# Shaping a nanobody against a YdgH/BhsA/McbA-like protein

The target, a YdgH/BhsA/McbA-like domain-containing protein from Enterobacterales: MIRAAGWITLLSLTSFSAFSSTEIKRSETEKYQHAGHISVSGEHSAEEAMLALHRKTDIAGADVFSVIRLTTSGDGNKWSANAVIYKTR

The starting binder, a 113-residue nanobody: DVQLVESGGGLVQPGGSLRLSCAASESISRGYLMAWYRQGPGEQRELVAVITDGGSKTYADSVKGRFTISRDNAKNMVYLLMSNLRPEDTAVYYCNRILSTPWGQGTQVTVSS

Modelled complex:
Amino acid sequence: MIRAAGWITLLSLTSFSAFSSTEIKRSETEKYQHAGHISVSGEHSAEEAMLALHRKTDIAGADVFSVIRLTTSGDGNKWSANAVIYKTR
Amino acid sequence: DVQLVESGGGLVQPGGSLRLSCAASESISRGYLMAWYRQGPGEQRELVAVITDGGSKTYADSVKGRFTISRDNAKNMVYLLMSNLRPEDTAVYYCNRILSTPWGQGTQVTVSS
Repeated sequence: MIRAAGWITLLSLTSFSAFSSTEIKRSETEKYQHAGHISVSGEHSAEEAMLALHRKTDIAGADVFSVIRLTTSGDGNKWSANAVIYKTR
Repeated sequence: DVQLVESGGGLVQPGGSLRLSCAASESISRGYLMAWYRQGPGEQRELVAVITDGGSKTYADSVKGRFTISRDNAKNMVYLLMSNLRPEDTAVYYCNRILSTPWGQGTQVTVSS
């Protein structure tokens, strides 16, 4: 029986590049207008923290971000990150 | 397609030291955060250490005080100096940019008497 239950787990692994923002090298930030700072915390992995930076950059209406710090949070197994966000002109 | 070549693994005694090296292309490593990961027998790959382009370093709790990540941007090299090694550090060690694929072959570290 290949009924409905099997197909449900397949959808959970579809990955999409839904972000309009881009991580840039620190050396490239002078080309852009500084637009603020963002931080994320409580993330389950370094990768999730980086994805959360993408989301916050998009929500802020900025175009690019440059990571300042990516570290574990105070609970040891959670990740936090800080970035500077920028806009194009 | 970018090449990541990890090396420097081997068999060491508990309490010993080992320095791993990662040769990564300039397009992967320069200007970006780089990380070391490890995967023990029957385990998922886990993050060990991260280094930013500016040299800021972060470590997993299990290795703090024992491991040091560093980089040489002129040579496009990333290093992991492992000290006071324990049997639980036995794993294949990989380097990569965060959120990047593909992975290199890794380098085996075995800590056993």

The target site spans a stretch around Glu23, a helix bearing Glu47, Met50 and Leu51, and strands bearing Val67 to Thr72 and Trp79. Numbering is sequential along each chain, with no antibody scheme.

All structures here are models, and all binding effects are predicted from them, not measured. Each candidate is compared with the baseline, the best design so far. The first baseline has no reliable pose on the target.

## The three binding loops

In which direction does swapping the binder's leucine 33 to methionine, in CDR1, shift affinity?

Result: Neither; predicted affinity is about unchanged. Both side chains are hydrophobic and similar in size, and neither gives a dependable pose.

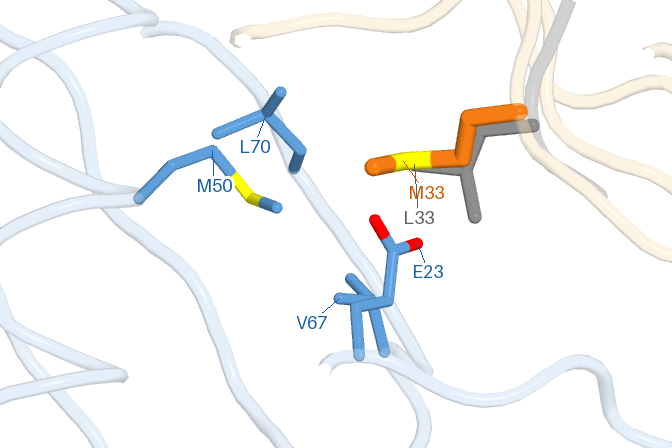
Leucine 33 to methionine near target Glu23, Met50, Val67 and Leu70, with the old side chain gray, the new one orange and target residues blue. Here and below, any dashes link polar atoms that lie close in one sampled model; the discussion ignores those that don't recur across predictions.

Does leucine 33 to phenylalanine reduce affinity?

Result: Yes, modelled affinity decreases. The rigid ring may be harder to accommodate, but without a settled pose that is a guess.

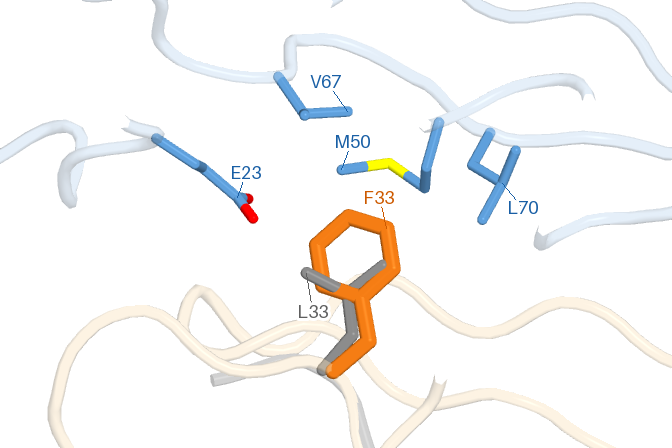
Leucine 33 to phenylalanine near target Glu23, Met50, Val67 and Leu70, with the old binder overlaid on the new pose.

Is there any benefit from leucine 99 to tryptophan, in CDR3?

Result: None; it is a predicted liability. Tryptophan adds considerable bulk, though the pose remains too uncertain to locate a cause.

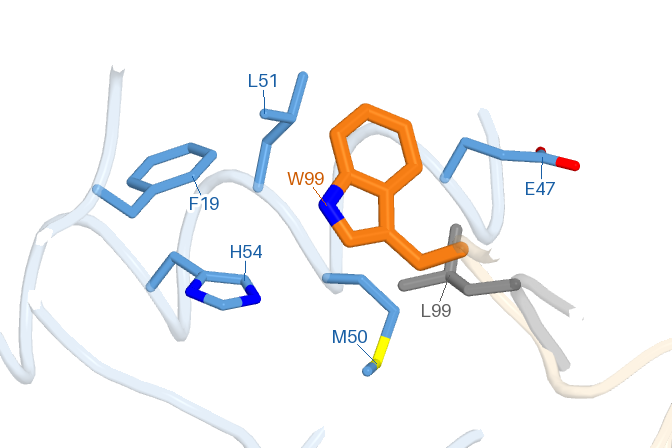
Leucine 99 to tryptophan near target Phe19, Glu47, Met50, Leu51 and His54.

Consider leucine 99 to histidine. Does it raise, lower or preserve binding?

Result: It roughly preserves computed binding. This smaller, polar ring also leaves the binder without a clear placement.

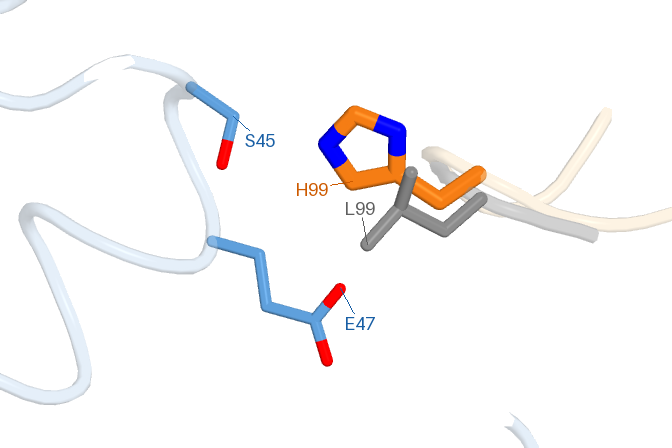
Leucine 99 to histidine near target Ser45 and Glu47, with the old binder overlaid on the new pose.

Which way does threonine 58 to asparagine, in CDR2, move affinity?

Result: Downward, in the prediction. An amide replaces a hydroxyl and a methyl, but there are no trustworthy contacts to compare.

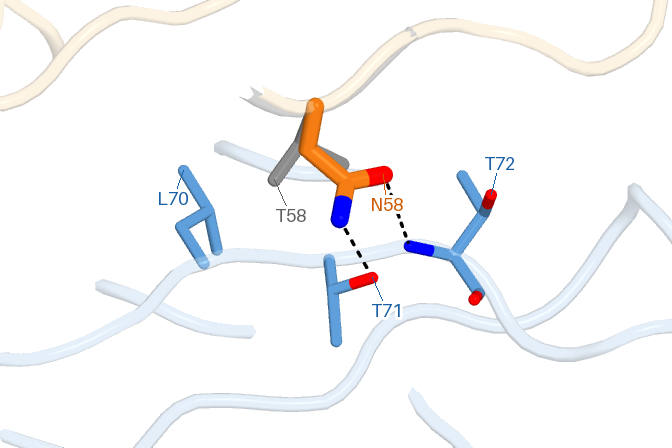
Threonine 58 to asparagine near target Leu70, Thr71 and Thr72, with the old binder overlaid on the new pose.

Does isoleucine 28 to aspartate, in CDR1, cost affinity?

Result: No, predicted affinity rises greatly, and this candidate becomes the baseline. The binder now takes a defined pose, yet Asp28 makes no consistent target contact. Perhaps trading a greasy side chain for a charged one favors a useful loop shape.

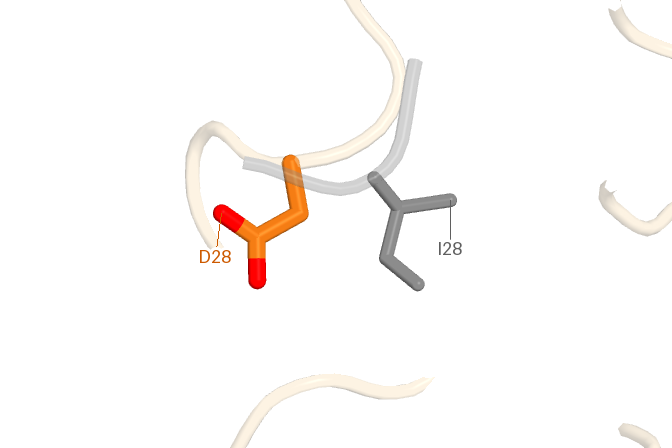
Isoleucine 28 to aspartate, with no target residue close enough to draw.

## The target's strand and its surroundings

With Asp28 in place, is there any benefit from threonine 58 to asparagine?

Result: None; it is again a predicted liability. The binder's Thr58 hydrogen-bonds to the backbone of target Leu70 and rests against Thr71 and Trp79. Asparagine touches Leu70 and Thr71 and bonds to the latter, but gives up the backbone bond and Trp79. Binder Tyr32 also leaves target Glu23. A short hydroxyl side chain seems to fit this strand edge better.

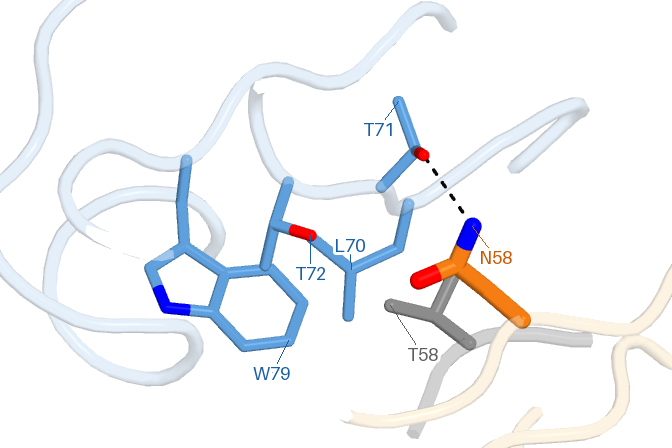
Threonine 58 to asparagine near target Leu70, Thr71, Thr72 and Trp79.

Consider serine 56 to glycine, in CDR2, together with leucine 99 to glycine. What happens to binding?

Result: Modelled binding falls sharply, and the pose becomes unreliable. Binder Ser56 only grazes target Ile68 and Arg69, whereas Leu99 lies against the helix at Glu47, Met50 and Leu51. Lost packing and looser loops are plausible causes, but the swaps cannot be separated.

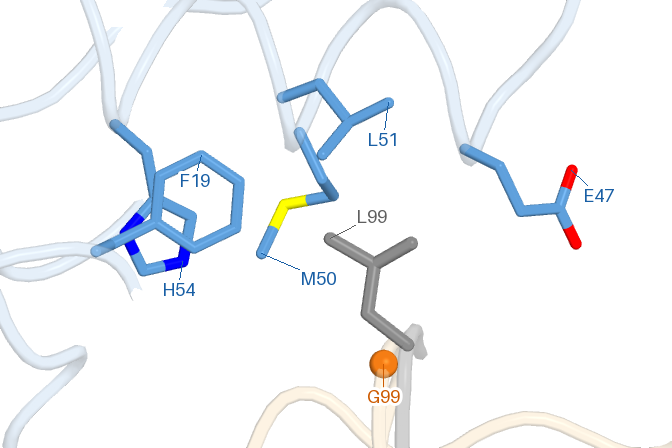
Leucine 99 to glycine near target Phe19, Glu47, Met50, Leu51 and His54, with the variant overlaid on the earlier pose.

In which direction does threonine 52 to isoleucine, in CDR2, shift affinity?

Result: Neither; affinity is likely unchanged, so Thr52 stays. Threonine brushes target Val67 through Leu70, while isoleucine packs against Ile68. Binder Arg30 gains contact with target Thr22 and binder Tyr32 loses Glu23, so the changes may cancel.

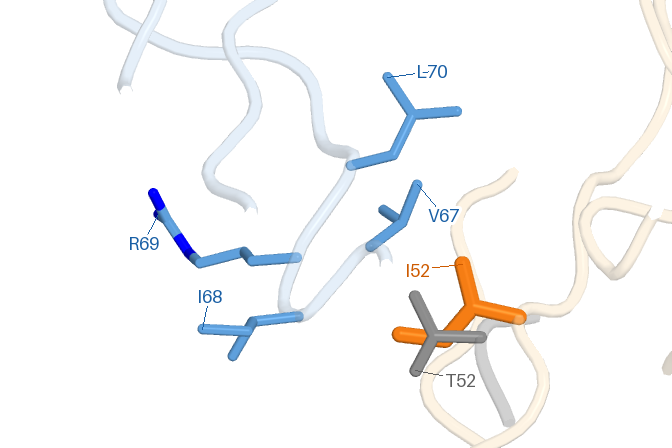
Threonine 52 to isoleucine near target Val67, Ile68, Arg69 and Leu70.

Does arginine 30 to isoleucine, in CDR1, weaken binding?

Result: No, predicted affinity increases, and Ile30 joins the baseline. The arginine only skims target Lys25, and isoleucine finds no regular partner. Removing a positive charge near that lysine may relieve repulsion.

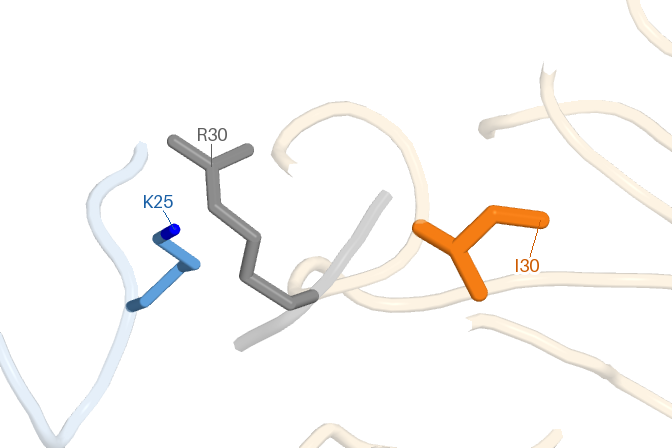
Arginine 30 to isoleucine near target Lys25.

Is anything gained from threonine 52 to aspartate?

Result: No; it is a severe predicted liability, and the defined pose is lost. Threonine sits lightly on the largely hydrophobic target stretch from Val67 to Leu70. Since isoleucine is tolerated, the likely trouble is shielding a charge from water there, despite the nearby Arg69.

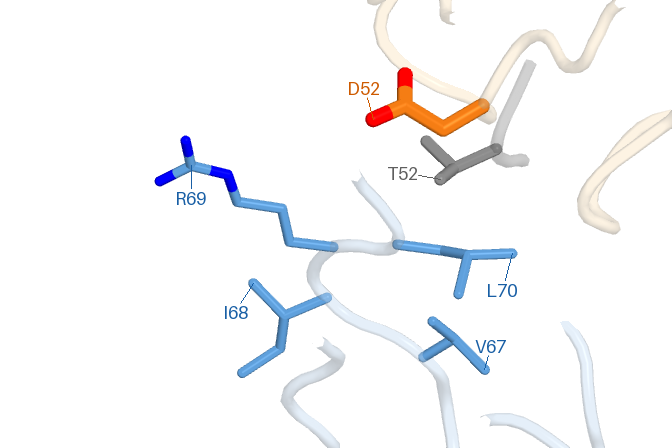
Threonine 52 to aspartate near target Val67, Ile68, Arg69 and Leu70.

## Around the target's Glu23

Consider leucine 33 to arginine. Does it raise, lower or preserve binding?

Result: It greatly lowers computed binding. Binder Leu33 bonds to target Glu23 through its backbone and packs against Val67 and Leu70. Arginine gives these up for a salt bridge to Glu23 and contact with Met50. Meanwhile, binder Arg97 loses its own bridge to Glu23, and Ile98 loses Met50. The long side chain seems to take over its neighbors' partners.

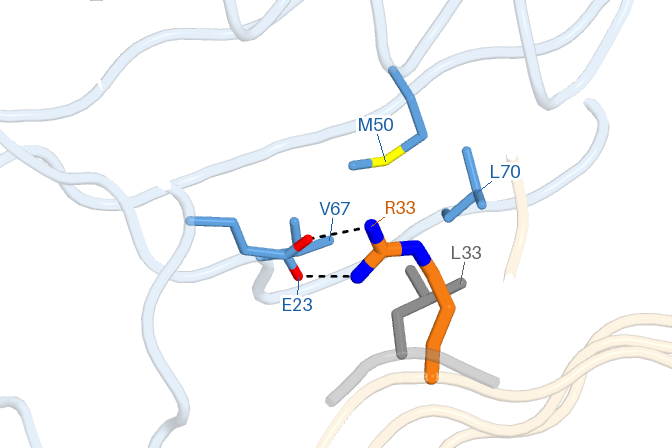
Leucine 33 to arginine near target Glu23, Met50, Val67 and Leu70.

Which way does leucine 33 to threonine move affinity?

Result: Upward, in the prediction, and Thr33 enters the baseline. It keeps the backbone bond to target Glu23, adds a side-chain bond to it, and touches Met50 in place of Val67 and Leu70. Binder Val50 now reaches target Trp79, and Thr52 bonds to the backbone of Ile68. These gains apparently outweigh binder Ile98 leaving target Ala46 and Glu47, and Arg97 losing its salt bridge. That bridge's loss therefore cannot alone explain the arginine outcome.

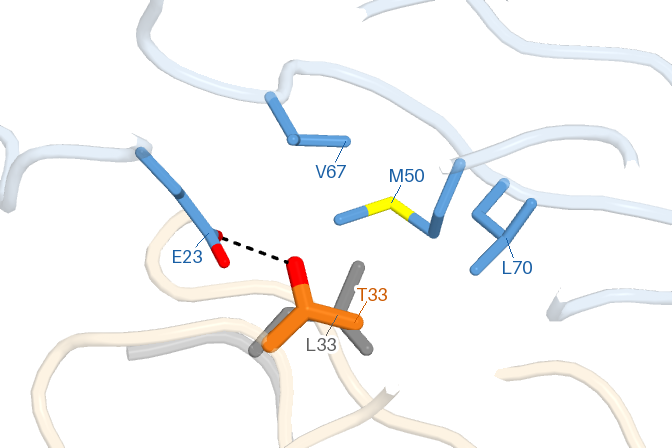
Leucine 33 to threonine near target Glu23, Met50, Val67 and Leu70.

## Across the strand and helix

Does serine 56 to asparagine, together with threonine 58 to serine, reduce affinity?

Result: No, modelled affinity seems steady, and the baseline stands. Binder Ser58 keeps threonine's bonds to target Thr71 and the Leu70 backbone, along with its packing on Thr71 and Trp79. Binder Asn56 stays against target Arg69 and adds a bond to the Leu70 backbone, perhaps offset by Thr52 losing its bond to Ile68.

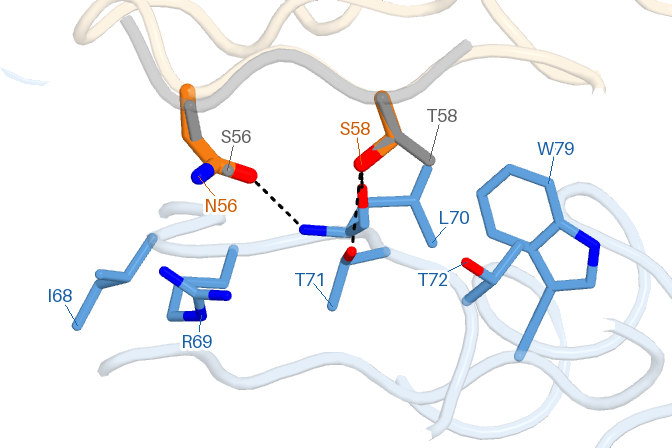
Serine 56 to asparagine and threonine 58 to serine near target Ile68 through Thr72 and Trp79.

Is there any benefit from tyrosine 32 to leucine, in CDR1, paired with leucine 99 to phenylalanine?

Result: None; the pair is a predicted liability. Binder Leu32 still meets target Glu23, Ile24 and Lys25, while Phe99 keeps Glu47 and Leu51 but trades Met50 for Phe16. Binder Thr52 and Ile98 even gain packing. The contacts do not clearly explain the drop or show which swap causes it.

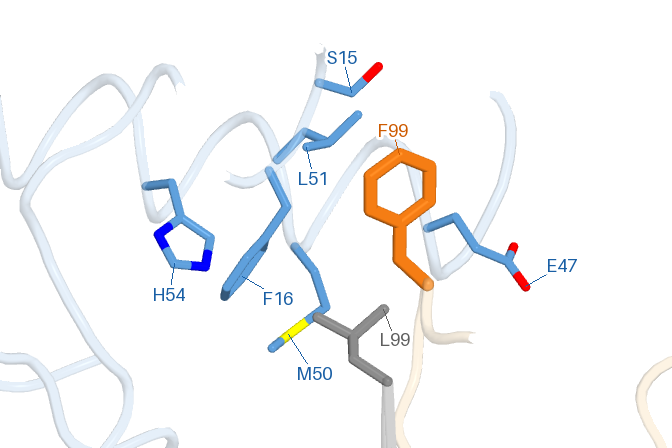
Leucine 99 to phenylalanine near target Ser15, Phe16, Glu47, Met50, Leu51 and His54.

Consider valine 50 to phenylalanine, in CDR2, with arginine 97 to asparagine, in CDR3. What happens to binding?

Result: Computed binding falls steeply, and no reliable pose remains. Binder Val50 packs against target Trp79, where a ring might be crowded, and Arg97 lightly touches Thr22 and Glu23. Either swap could be responsible.

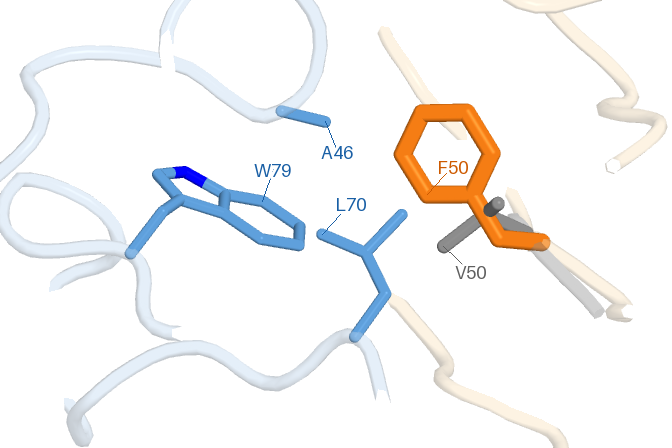
Valine 50 to phenylalanine near target Ala46, Leu70 and Trp79.

In which direction do aspartate 53 to serine and lysine 57 to isoleucine, both in CDR2, shift affinity?

Result: Upward; affinity likely rises, and both join the baseline. Binder Asp53 touches target Arg26 and bonds to its backbone, whereas serine bonds to Glu23 and the Val67 backbone. Binder Thr52 also gains packing and a hydrogen bond at Val67, and Val50 moves from target Trp79 to Leu70. Position 57 has no lasting contact either way. CDR2 appears better seated on the strand, though the credit belongs to the pair.

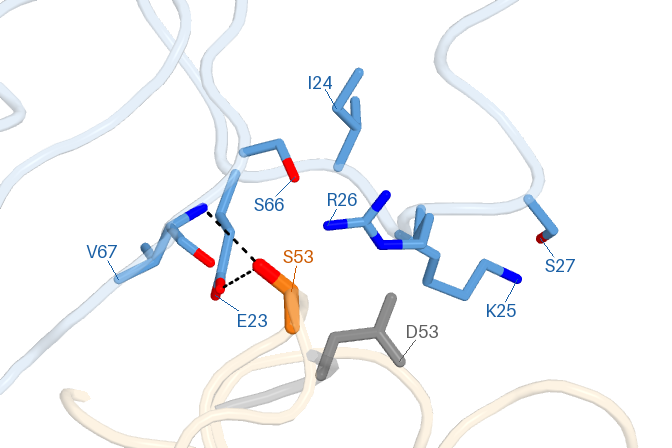
Aspartate 53 to serine near target Glu23 through Ser27, Ser66 and Val67.

Does arginine 97 to asparagine, on its own, reduce affinity?

Result: Yes, predicted affinity drops greatly. Arginine only brushes target Glu23, and asparagine has no stable contact. Binder Ile98 gains target Glu47, while Val50 loses Leu70. These small changes hardly explain so large a fall; arginine may supply longer-range attraction or support the loop.

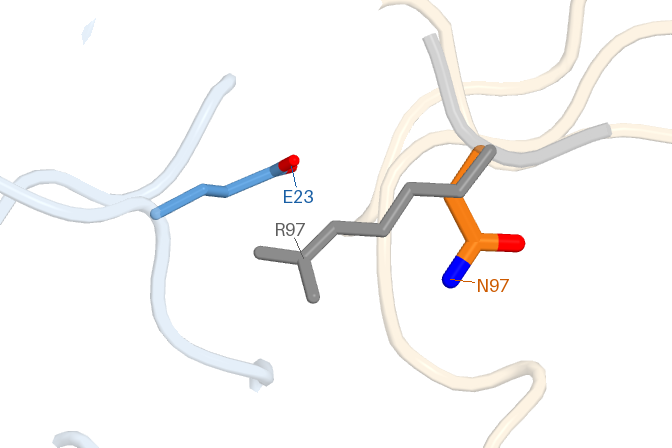
Arginine 97 to asparagine near target Glu23.

## What the target asks of a binder

The best design carries Asp28, Ile30, Thr33, Ser53 and Ile57: DVQLVESGGGLVQPGGSLRLSCAASESDSIGYTMAWYRQGPGEQRELVAVITSGGSITYADSVKGRFTISRDNAKNMVYLLMSNLRPEDTAVYYCNRILSTPWGQGTQVTVSS

It is predicted to bind far better than the start, with a confidently modelled interface.

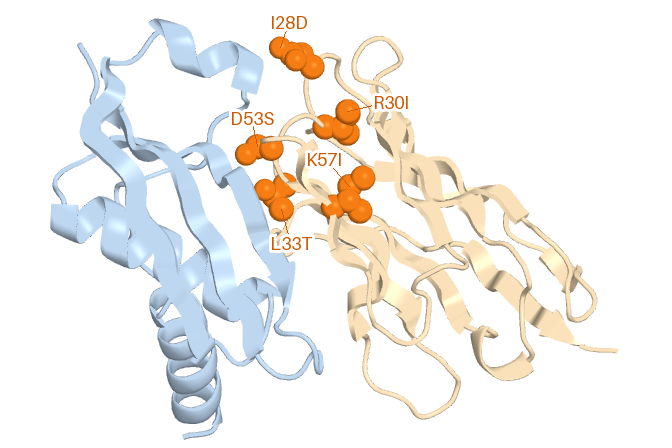
The final complex, with the target pale blue, the binder pale orange and side chains that differ from the start as orange spheres.

Around target Glu23, the predictions favor small hydrogen-bond donors, here binder Thr33 and Ser53. Binder Tyr32 covers target Glu23 to Lys25, and Asp28 forms a salt bridge with Lys25 in the final model.

Along the target strand, they favor compact, uncharged side chains that bond to the backbone. Binder Thr52, Ser53 and Gly54 engage target Val67, with Thr52 also bonding to Ile68, while the hydroxyl at 58 reaches Leu70 and Thr71. Binder Val50 and framework Leu47 add hydrophobic contact with target Leu70 and Trp79, respectively.

On the target helix, the model places binder Ile98 and Leu99 against Met50, with framework Tyr37 bonding to Glu47.

The predictions favor keeping the binder's Arg97, despite its slight contact. They disfavor arginine at 30, arginine or phenylalanine at 33, aspartate at 52, asparagine at 58 and, on less certain structural evidence, tryptophan at 99.